A binder for this site on 4a-hydroxytetrahydrobiopterin dehydratase from Parachlamydia acanthamoebae faces a mixed chemical problem: it must cover greasy helical patches while accommodating the acidic, basic and amide side chains around them. The binder here is a nanobody, numbered sequentially rather than by an antibody scheme. All structures and binding effects are computed, not measured.

Target: MDSQKGIKDLAQNDLSERAVVFQPLSKDQINHLILELGPNWSIDTTFTHIEKQLSFSNYMEGVDLVNWLARQAEEHNHHPDIYLGYKKMTLLLTTHNISALSLADFILAAKIEKYLSEHFN

Starting nanobody and first lead: EVQLVESGGGLVQPGGSLRLSCAASGRTSSLYMMAWFRQAPGQEREFVAGILLRLNIPLYADSVRGRFTNSRDNSKNTLYLQMNSLRAEDTAVYYCAAKRDNSYGDWFKAEYLDYWGQGTLVTVSS

Here is the predicted structure of the unmutated complex.
């Protein structure tokens, strides 16, 4: 699928080059990037964050994902908001210090999609 | 095959301006990104500025943001770099580079770029 190709290209990038990937994006750029991620991510009405909702067959799958996300967030110094409930999760990505979306948010979202495809489904 | 040809380098005084051009030819429809890298004597090639072609997203290294501006002319397959407020530390050979769709590796590291031009010298000196 075209979204899998875009996810692969985005996911290859290192977030440690923070200045270049943390610049704010325009609405048109955000709309193009969400197509690369596919239908499982949504944009808020103010175009400041993207969101994914997940469901799990058991509670520990969610806990395992939280632990992986925490290690990614610390390694790349870019932290999603994670809301873990009973066998469900909401992920919210934004670039907090600019109160906007940047490439870093979409790169991290692509890394999450790659992890999910490799470890589930 | 993709061929990249830079032009526009030269000698300029501090505070001055220069505009670089990179003309791309060949199988340019397969390109994901075009970029400018630079190399000063004794240093590695470093990312300066670039553009994600399909997404039309400009990218700038922190050292040049606010002073340098990307633009392109799709009808000519040409990437431009407008360099304003030039400083001595901008002195380098500037290279145009490009990355193919589905090519391996990070966008901002020279080792992962697929095509390179010959370079154009920019000297900022009194």
């Amino acid at each position: 699928m075209d979204s899998q190709k875009g996810i692969k290209d985005l996911a290859q990038n290192d977030l440690s080059e923070r200045a270049v990937v943390f610049q704010p994006l325009s609405k048109d750029q955000i709309n193009h990037l969400i197509l690369e991620l596919g239908p499982n991510w949504s944009i808020d009405t103010t175009f400041t964050h993207i969101e994914k909702q997940l469901s799990f067959s058991n509670y520990m799958e969610g806990v395992d994902l939280v632990n992986w996300l925490a290690r990614q967030a610390e390694e790349h110094n870019h932290h999603p908001d994670i809301y873990l409930g009973y066998k469900k999760m909401t992920l919210l990505l934004t670039t907090h210090n600019i109160s906007a979306l940047s490439l870093a948010d979409f790169i991290l979202a692509a890394k999450i999609e790659k992890y999910l495809s490799e470890h589930f489904n | 095959e993709v061929q990249l040809v830079e032009s526009g380098g030269g000698l300029v005084q501090p505070g001055g301006s220069l505009r670089l051009s990179c003309a791309a030819s060949g199988r340019t429809s397969s390109l994901y990104m075009m970029a400018w890298f630079r190399q000063a004597p004794g240093q590695e090639r470093e990312f300066v500025a670039g553009i994600l072609l399909r997404l039309n997203i400009p990218l700038y290294a922190d050292s040049v943001r606010g002073r340098f501006t990307n633009s392109r002319d799709n009808s000519k397959n040409t990437l431009y770099l407008q360099m304003n407020s030039l400083r001595a530390e901008d002195t380098a050979v500037y290279y145009c580079a490009a990355k193919r769709d589905n090519s391996y590796g990070d966008w901002f590291k020279a080792e992962y770029l697929d095509y390179w031009g010959q370079g154009t010298l920019v000297t900022v000196s009194s």

Replacements are always in the nanobody, and each design is built on and compared with the current lead.

In CDR3, Asn102 contacts target Lys5 and Asp9, Tyr104 grazes target Gln12, and Asp106 hydrogen-bonds to the backbone of target Asp14. Do asparagine 102 to tyrosine, tyrosine 104 to phenylalanine and aspartate 106 to alanine make a stronger binder, a weaker one, or no change?

Result: A much weaker binder is predicted, with no reliable placement on the target. Alanine cannot make the aspartate's hydrogen bond, but any of the replacements could be responsible.

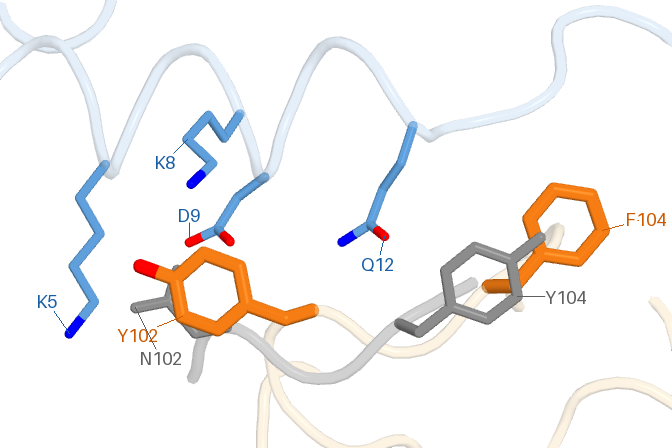
Asparagine 102 to tyrosine and tyrosine 104 to phenylalanine near target Lys5, Lys8, Asp9 and Gln12, with old side chains gray, new ones orange and target residues blue. Only one of the repeated predictions is pictured each time, with dashes for its possible hydrogen bonds; a bond that most other predictions lack is treated as absent in the text.

Tyr32 in CDR1 rests on target Asp9, Leu59 in CDR2 on target Val20, and Phe108 in CDR3 on target Val20 and Val21. What do tyrosine 32 to proline, leucine 59 to phenylalanine and phenylalanine 108 to leucine do to affinity?

Result: They sharply reduce predicted affinity, and no convincing complex emerges. Reshaping both residues that cover the valines may spoil the fit, as may proline's backbone constraint.

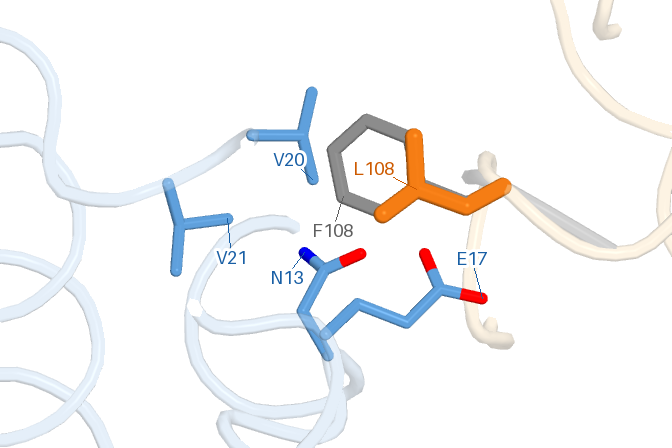
Phenylalanine 108 to leucine, laid onto the earlier pose, near target Val20 and Val21.

In CDR2, Leu55 lies against target His32, Leu33 and Glu36, while Pro58 skims target Gln23 and Gln29. Are leucine 55 to isoleucine, proline 58 to valine and, over the target's valines, phenylalanine 108 to arginine a downgrade?

Result: Yes, a large predicted downgrade, again without a trustworthy pose. A charge on a greasy patch is one plausible culprit.

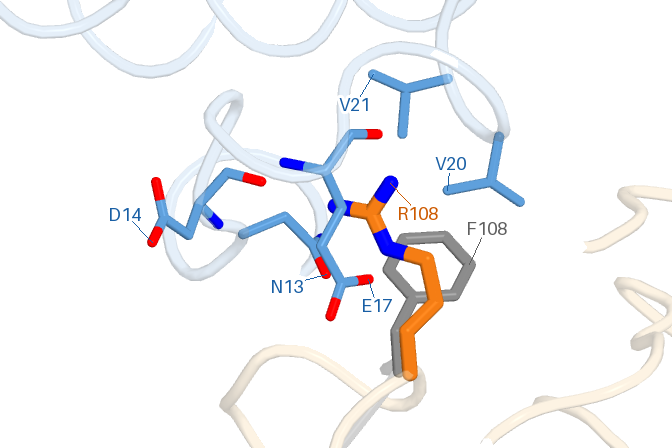
Phenylalanine 108 to arginine, laid onto the earlier pose, near target Glu17, Val20 and Val21.

Asp101 in CDR3 sits close to target Asp9, which is also negative. Does aspartate 101 to arginine affect binding?

Result: It seems to: predicted binding improves greatly, and this becomes the current lead. Arg101 only brushes target Lys5 and Asp9, so relief of repulsion is a likelier reason than a new bond. The nanobody's Trp107 trades a hydrogen bond with target Asn13 for one to the Asp9 backbone and gains packing on target Ile107.

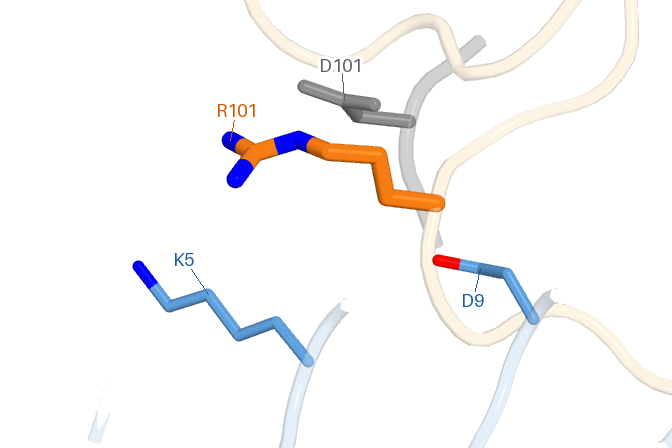
Aspartate 101 to arginine beside target Lys5 and Asp9.

Tyr104 has only a glancing contact with target Gln12. Does tyrosine 104 to glycine help, hurt, or make no difference?

Result: It hurts badly in the prediction. Gly104 forms a backbone hydrogen bond to Gln12, but its neighbor Gly105 loses its own, and framework Arg65 loses its bond to target Ala19. In this setting, the added flexibility may unsettle the loop.

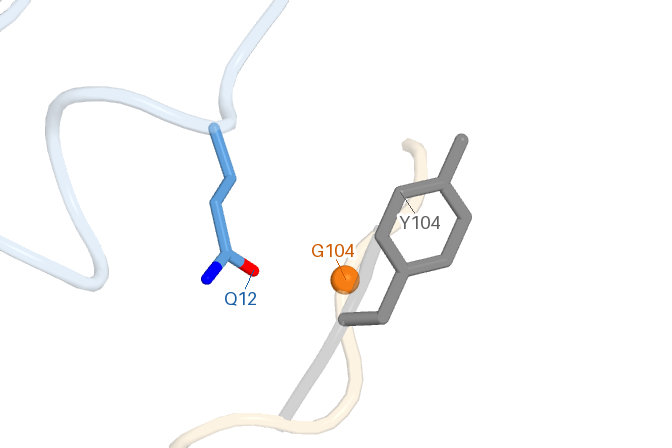
Tyrosine 104 to glycine beside target Gln12.

Arg54 in CDR2 forms a salt bridge with target Glu36, Leu55 packs on the same helix, and Arg101 brushes target Lys5 and Asp9. Do arginine 54 to glutamate, leucine 55 to isoleucine and arginine 101 to tyrosine strengthen binding, weaken it, or leave it unchanged?

Result: Predicted binding is weaker. Glu54 contacts target Met1 instead, Ile55 no longer reaches Glu36, and Tyr101 lies on target Lys5 and Gly6. Trading positive charge for negative may suit this acidic neighborhood poorly.

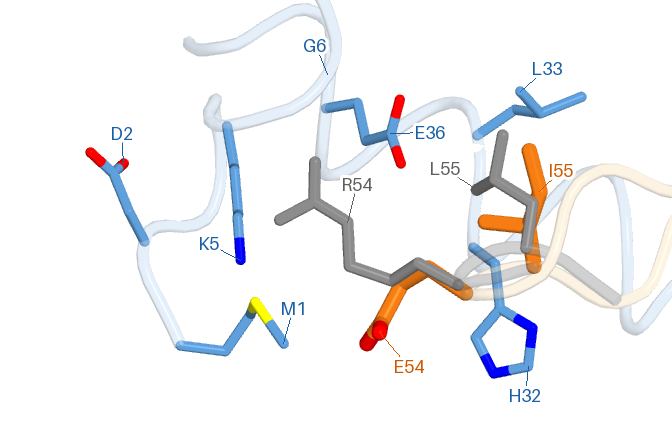
Arginine 54 to glutamate and leucine 55 to isoleucine near target Met1, His32, Leu33 and Glu36.

Arg54 pairs with target Glu36, Ile57 in CDR2 packs on target Gln29 and Leu33, and the Asn102 backbone bonds to target Asp9. How do arginine 54 to tyrosine, isoleucine 57 to phenylalanine and asparagine 102 to arginine change affinity?

Result: Predicted affinity falls steeply. Tyr54 merely rests on Glu36, Arg102 keeps the backbone bond, and Phe57 leaves Leu33 for target Leu25 and Leu103. The ring may fit poorly, though its effect is not isolated.

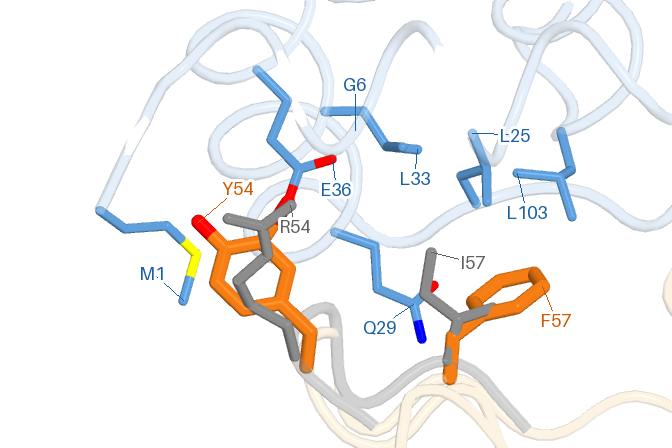
Arginine 54 to tyrosine and isoleucine 57 to phenylalanine near target Leu25, Leu33, Glu36 and Leu103.

Asn102 holds target Asp9 through its backbone. Should asparagine 102 to glycine be considered a downgrade?

Result: Yes, a predicted downgrade. The backbone bond survives, while the distant Arg65 loses its bond to target Ala19. The local contacts do not explain the decline.

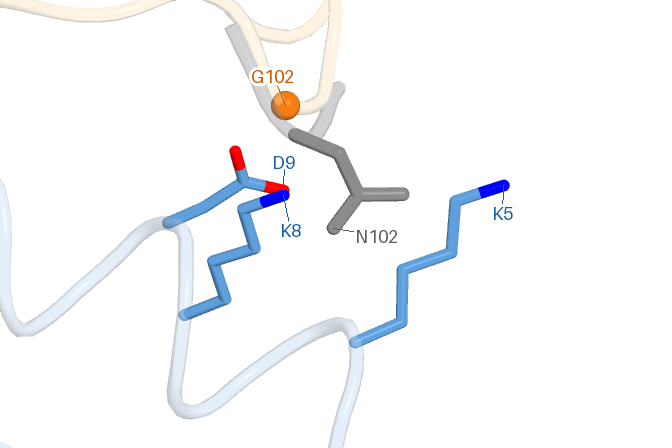
Asparagine 102 to glycine near target Lys5, Lys8 and Asp9.

Ile57 sits against target Gln29 and Leu33. Does isoleucine 57 to leucine alter binding?

Result: It appears to: modelled binding weakens greatly. Like phenylalanine, leucine gives up Leu33 and reaches target Leu25 and Leu103, while the nanobody's Leu55 loses target Glu36. Isoleucine's branch near the backbone probably matters more than greasiness alone.

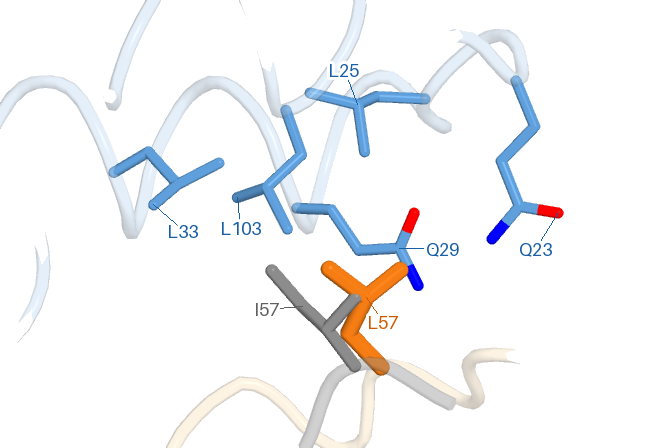
Isoleucine 57 to leucine among target Leu25, Gln29, Leu33 and Leu103.

Tyr32 lies against target Asp9. Is tyrosine 32 to methionine helpful, harmful or neutral?

Result: Very harmful, by the prediction. Met32 still touches Asp9, but hydrogen bonds to target Gln12 and Ala19 disappear elsewhere. A flexible, nonpolar chain may be a poor partner for that carboxylate.

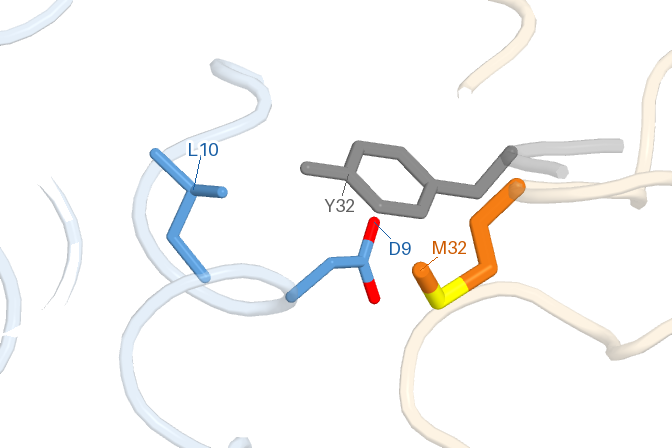
Tyrosine 32 to methionine beside target Asp9 and Leu10.

Arg54 bridges to target Glu36, Asn102 bonds to target Asp9, and Tyr104 grazes target Gln12. Do arginine 54 to serine, asparagine 102 to glycine and tyrosine 104 to glycine give a stronger binder, a weaker one, or no change?

Result: A stronger binder is predicted, and all these replacements pass into the current lead. Ser54 gives up the salt bridge and just skims target His32. The backbones of Gly102, Ser103 and Gly104 all bond to Asp9, and Gly102 also bonds to target Lys8. Asp106 gains a salt bridge with target Arg18, and Ile57 adds target Leu103. Each glycine did worse alone, so together they may permit a new loop shape, although the serine's share is unknown.

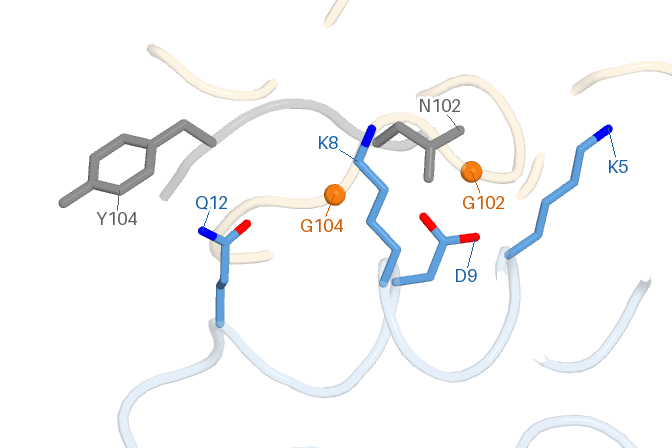
Asparagine 102 and tyrosine 104 to glycine near target Lys5, Lys8, Asp9 and Gln12.

Leu55 covers target His32, Leu33 and Glu36, Gly104 bonds to target Asp9, and Asp106 holds target Asp14 and Arg18. What happens to affinity with leucine 55 to isoleucine, glycine 104 to serine and aspartate 106 to threonine?

Result: Computed affinity drops heavily, and the nanobody shifts position. Ile55 loses His32, Ser104 makes no lasting contact, and Thr106 scarcely reaches Asp14. Losing the loop's polar anchors probably contributes.

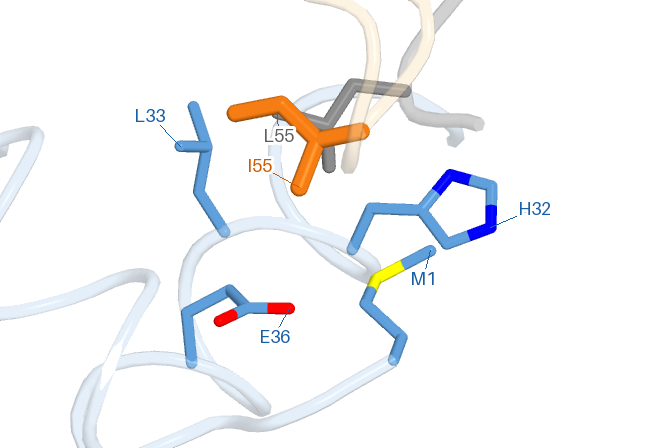
Leucine 55 to isoleucine near target His32, Leu33 and Glu36.

Leu52 in CDR2 grazes target Leu103, Leu59 covers target Val20, and Arg101 now packs on target Lys5. Are leucine 52 to methionine, leucine 59 to valine and arginine 101 to tyrosine a step down?

Result: Yes, a large predicted step down. Met52 reaches target Leu10 and the others keep their partners, but Gly102 and Ser103 lose their bonds to target Lys8 and Asp9, respectively. No single replacement can be blamed.

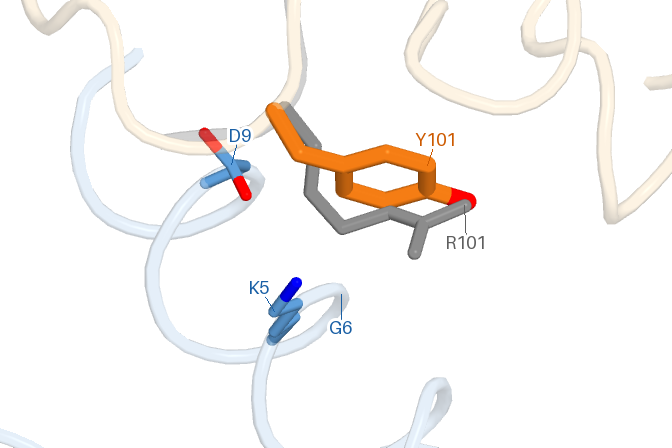
Arginine 101 to tyrosine near target Lys5, Gly6 and Asp9, with the old binder laid onto the new pose.

Tyr32 still rests on target Asp9. Does tyrosine 32 to phenylalanine matter for binding?

Result: It seems to: predicted binding weakens sharply. The ring stays on Asp9, yet the same Gly102 and Ser103 bonds vanish. Methionine also lacks a hydroxyl, which suggests that this group supports the polar arrangement here.

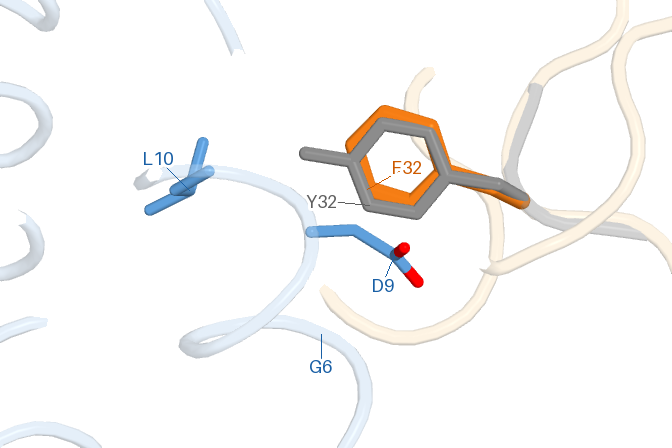
Tyrosine 32 to phenylalanine near target Asp9 and Leu10, with the old binder laid onto the new pose.

Phe108 spans target Arg18, Val20 and Val21. Does phenylalanine 108 to methionine help, hurt, or do neither?

Result: It is predicted to hurt greatly. Met108 misses Val21, the pose moves, and Ser103 and Gly104 let go of target Asp9. A broad, rigid ring probably seats the loop better, consistent with the leucine and arginine designs.

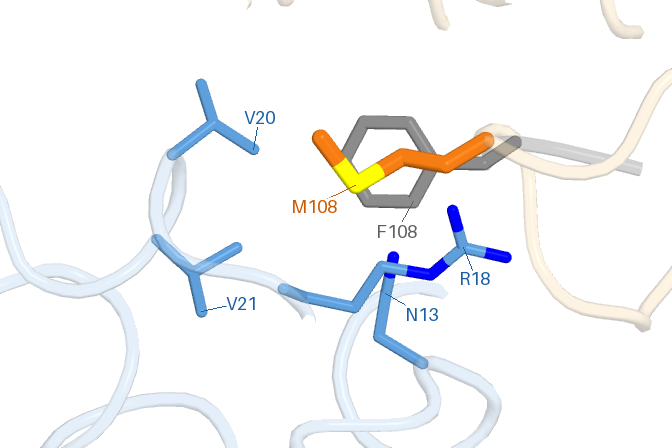
Phenylalanine 108 to methionine near target Arg18, Val20 and Val21.

Asp106 bonds to the backbone of target Asp14 and pairs with target Arg18. Does aspartate 106 to tryptophan yield a stronger binder, a weaker one, or no change?

Result: A far weaker binder is predicted, with no dependable pose. The bulky ring cannot stand in for a carboxylate, which the alanine and threonine designs also lacked.

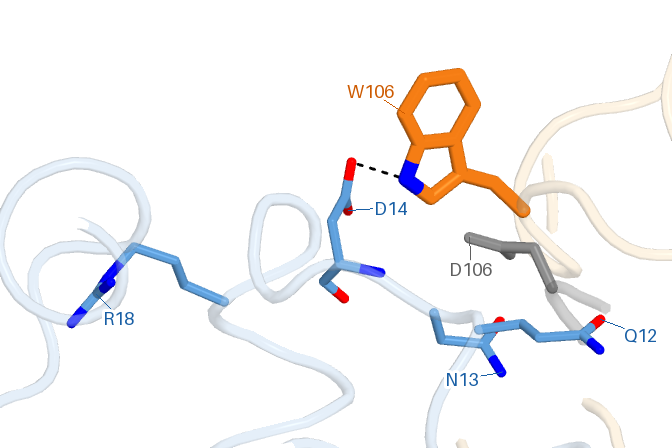
Aspartate 106 to tryptophan near target Asn13, Asp14 and Arg18.

The best design overall carries Ser54, Arg101, Gly102 and Gly104. It is predicted to bind far better than the start, with a confidently modelled interface.

Final nanobody: EVQLVESGGGLVQPGGSLRLSCAASGRTSSLYMMAWFRQAPGQEREFVAGILLSLNIPLYADSVRGRFTNSRDNSKNTLYLQMNSLRAEDTAVYYCAAKRRGSGGDWFKAEYLDYWGQGTLVTVSS

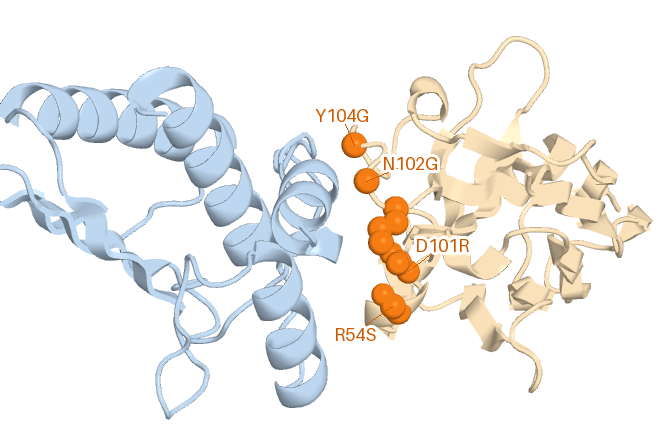
The final complex, with the target pale blue, the nanobody pale orange and the changed side chains as orange spheres.

What does this target want from a binder? Around target Asp9, the predictions favor tyrosine at nanobody position 32, arginine rather than an acid at 101, and a glycine-rich stretch from 102 to 105 whose backbone bonds to target Lys8, Asp9 and Gln12. They favor a carboxylate at 106 for target Arg18 and the Asp14 backbone, and phenylalanine at 108 over the target's valines, alongside Leu59. Trp107, never replaced, packs among target Leu10, Asn13, Leu103 and Ile107. In CDR2, Leu55 and a precisely shaped Ile57 cover target Leu33, while the salt bridge from position 54 proves dispensable in the final combination.

The predictions argue against introducing either glycine alone, removing the Tyr32 hydroxyl, putting bulk at 106, or treating similar hydrophobic side chains as interchangeable.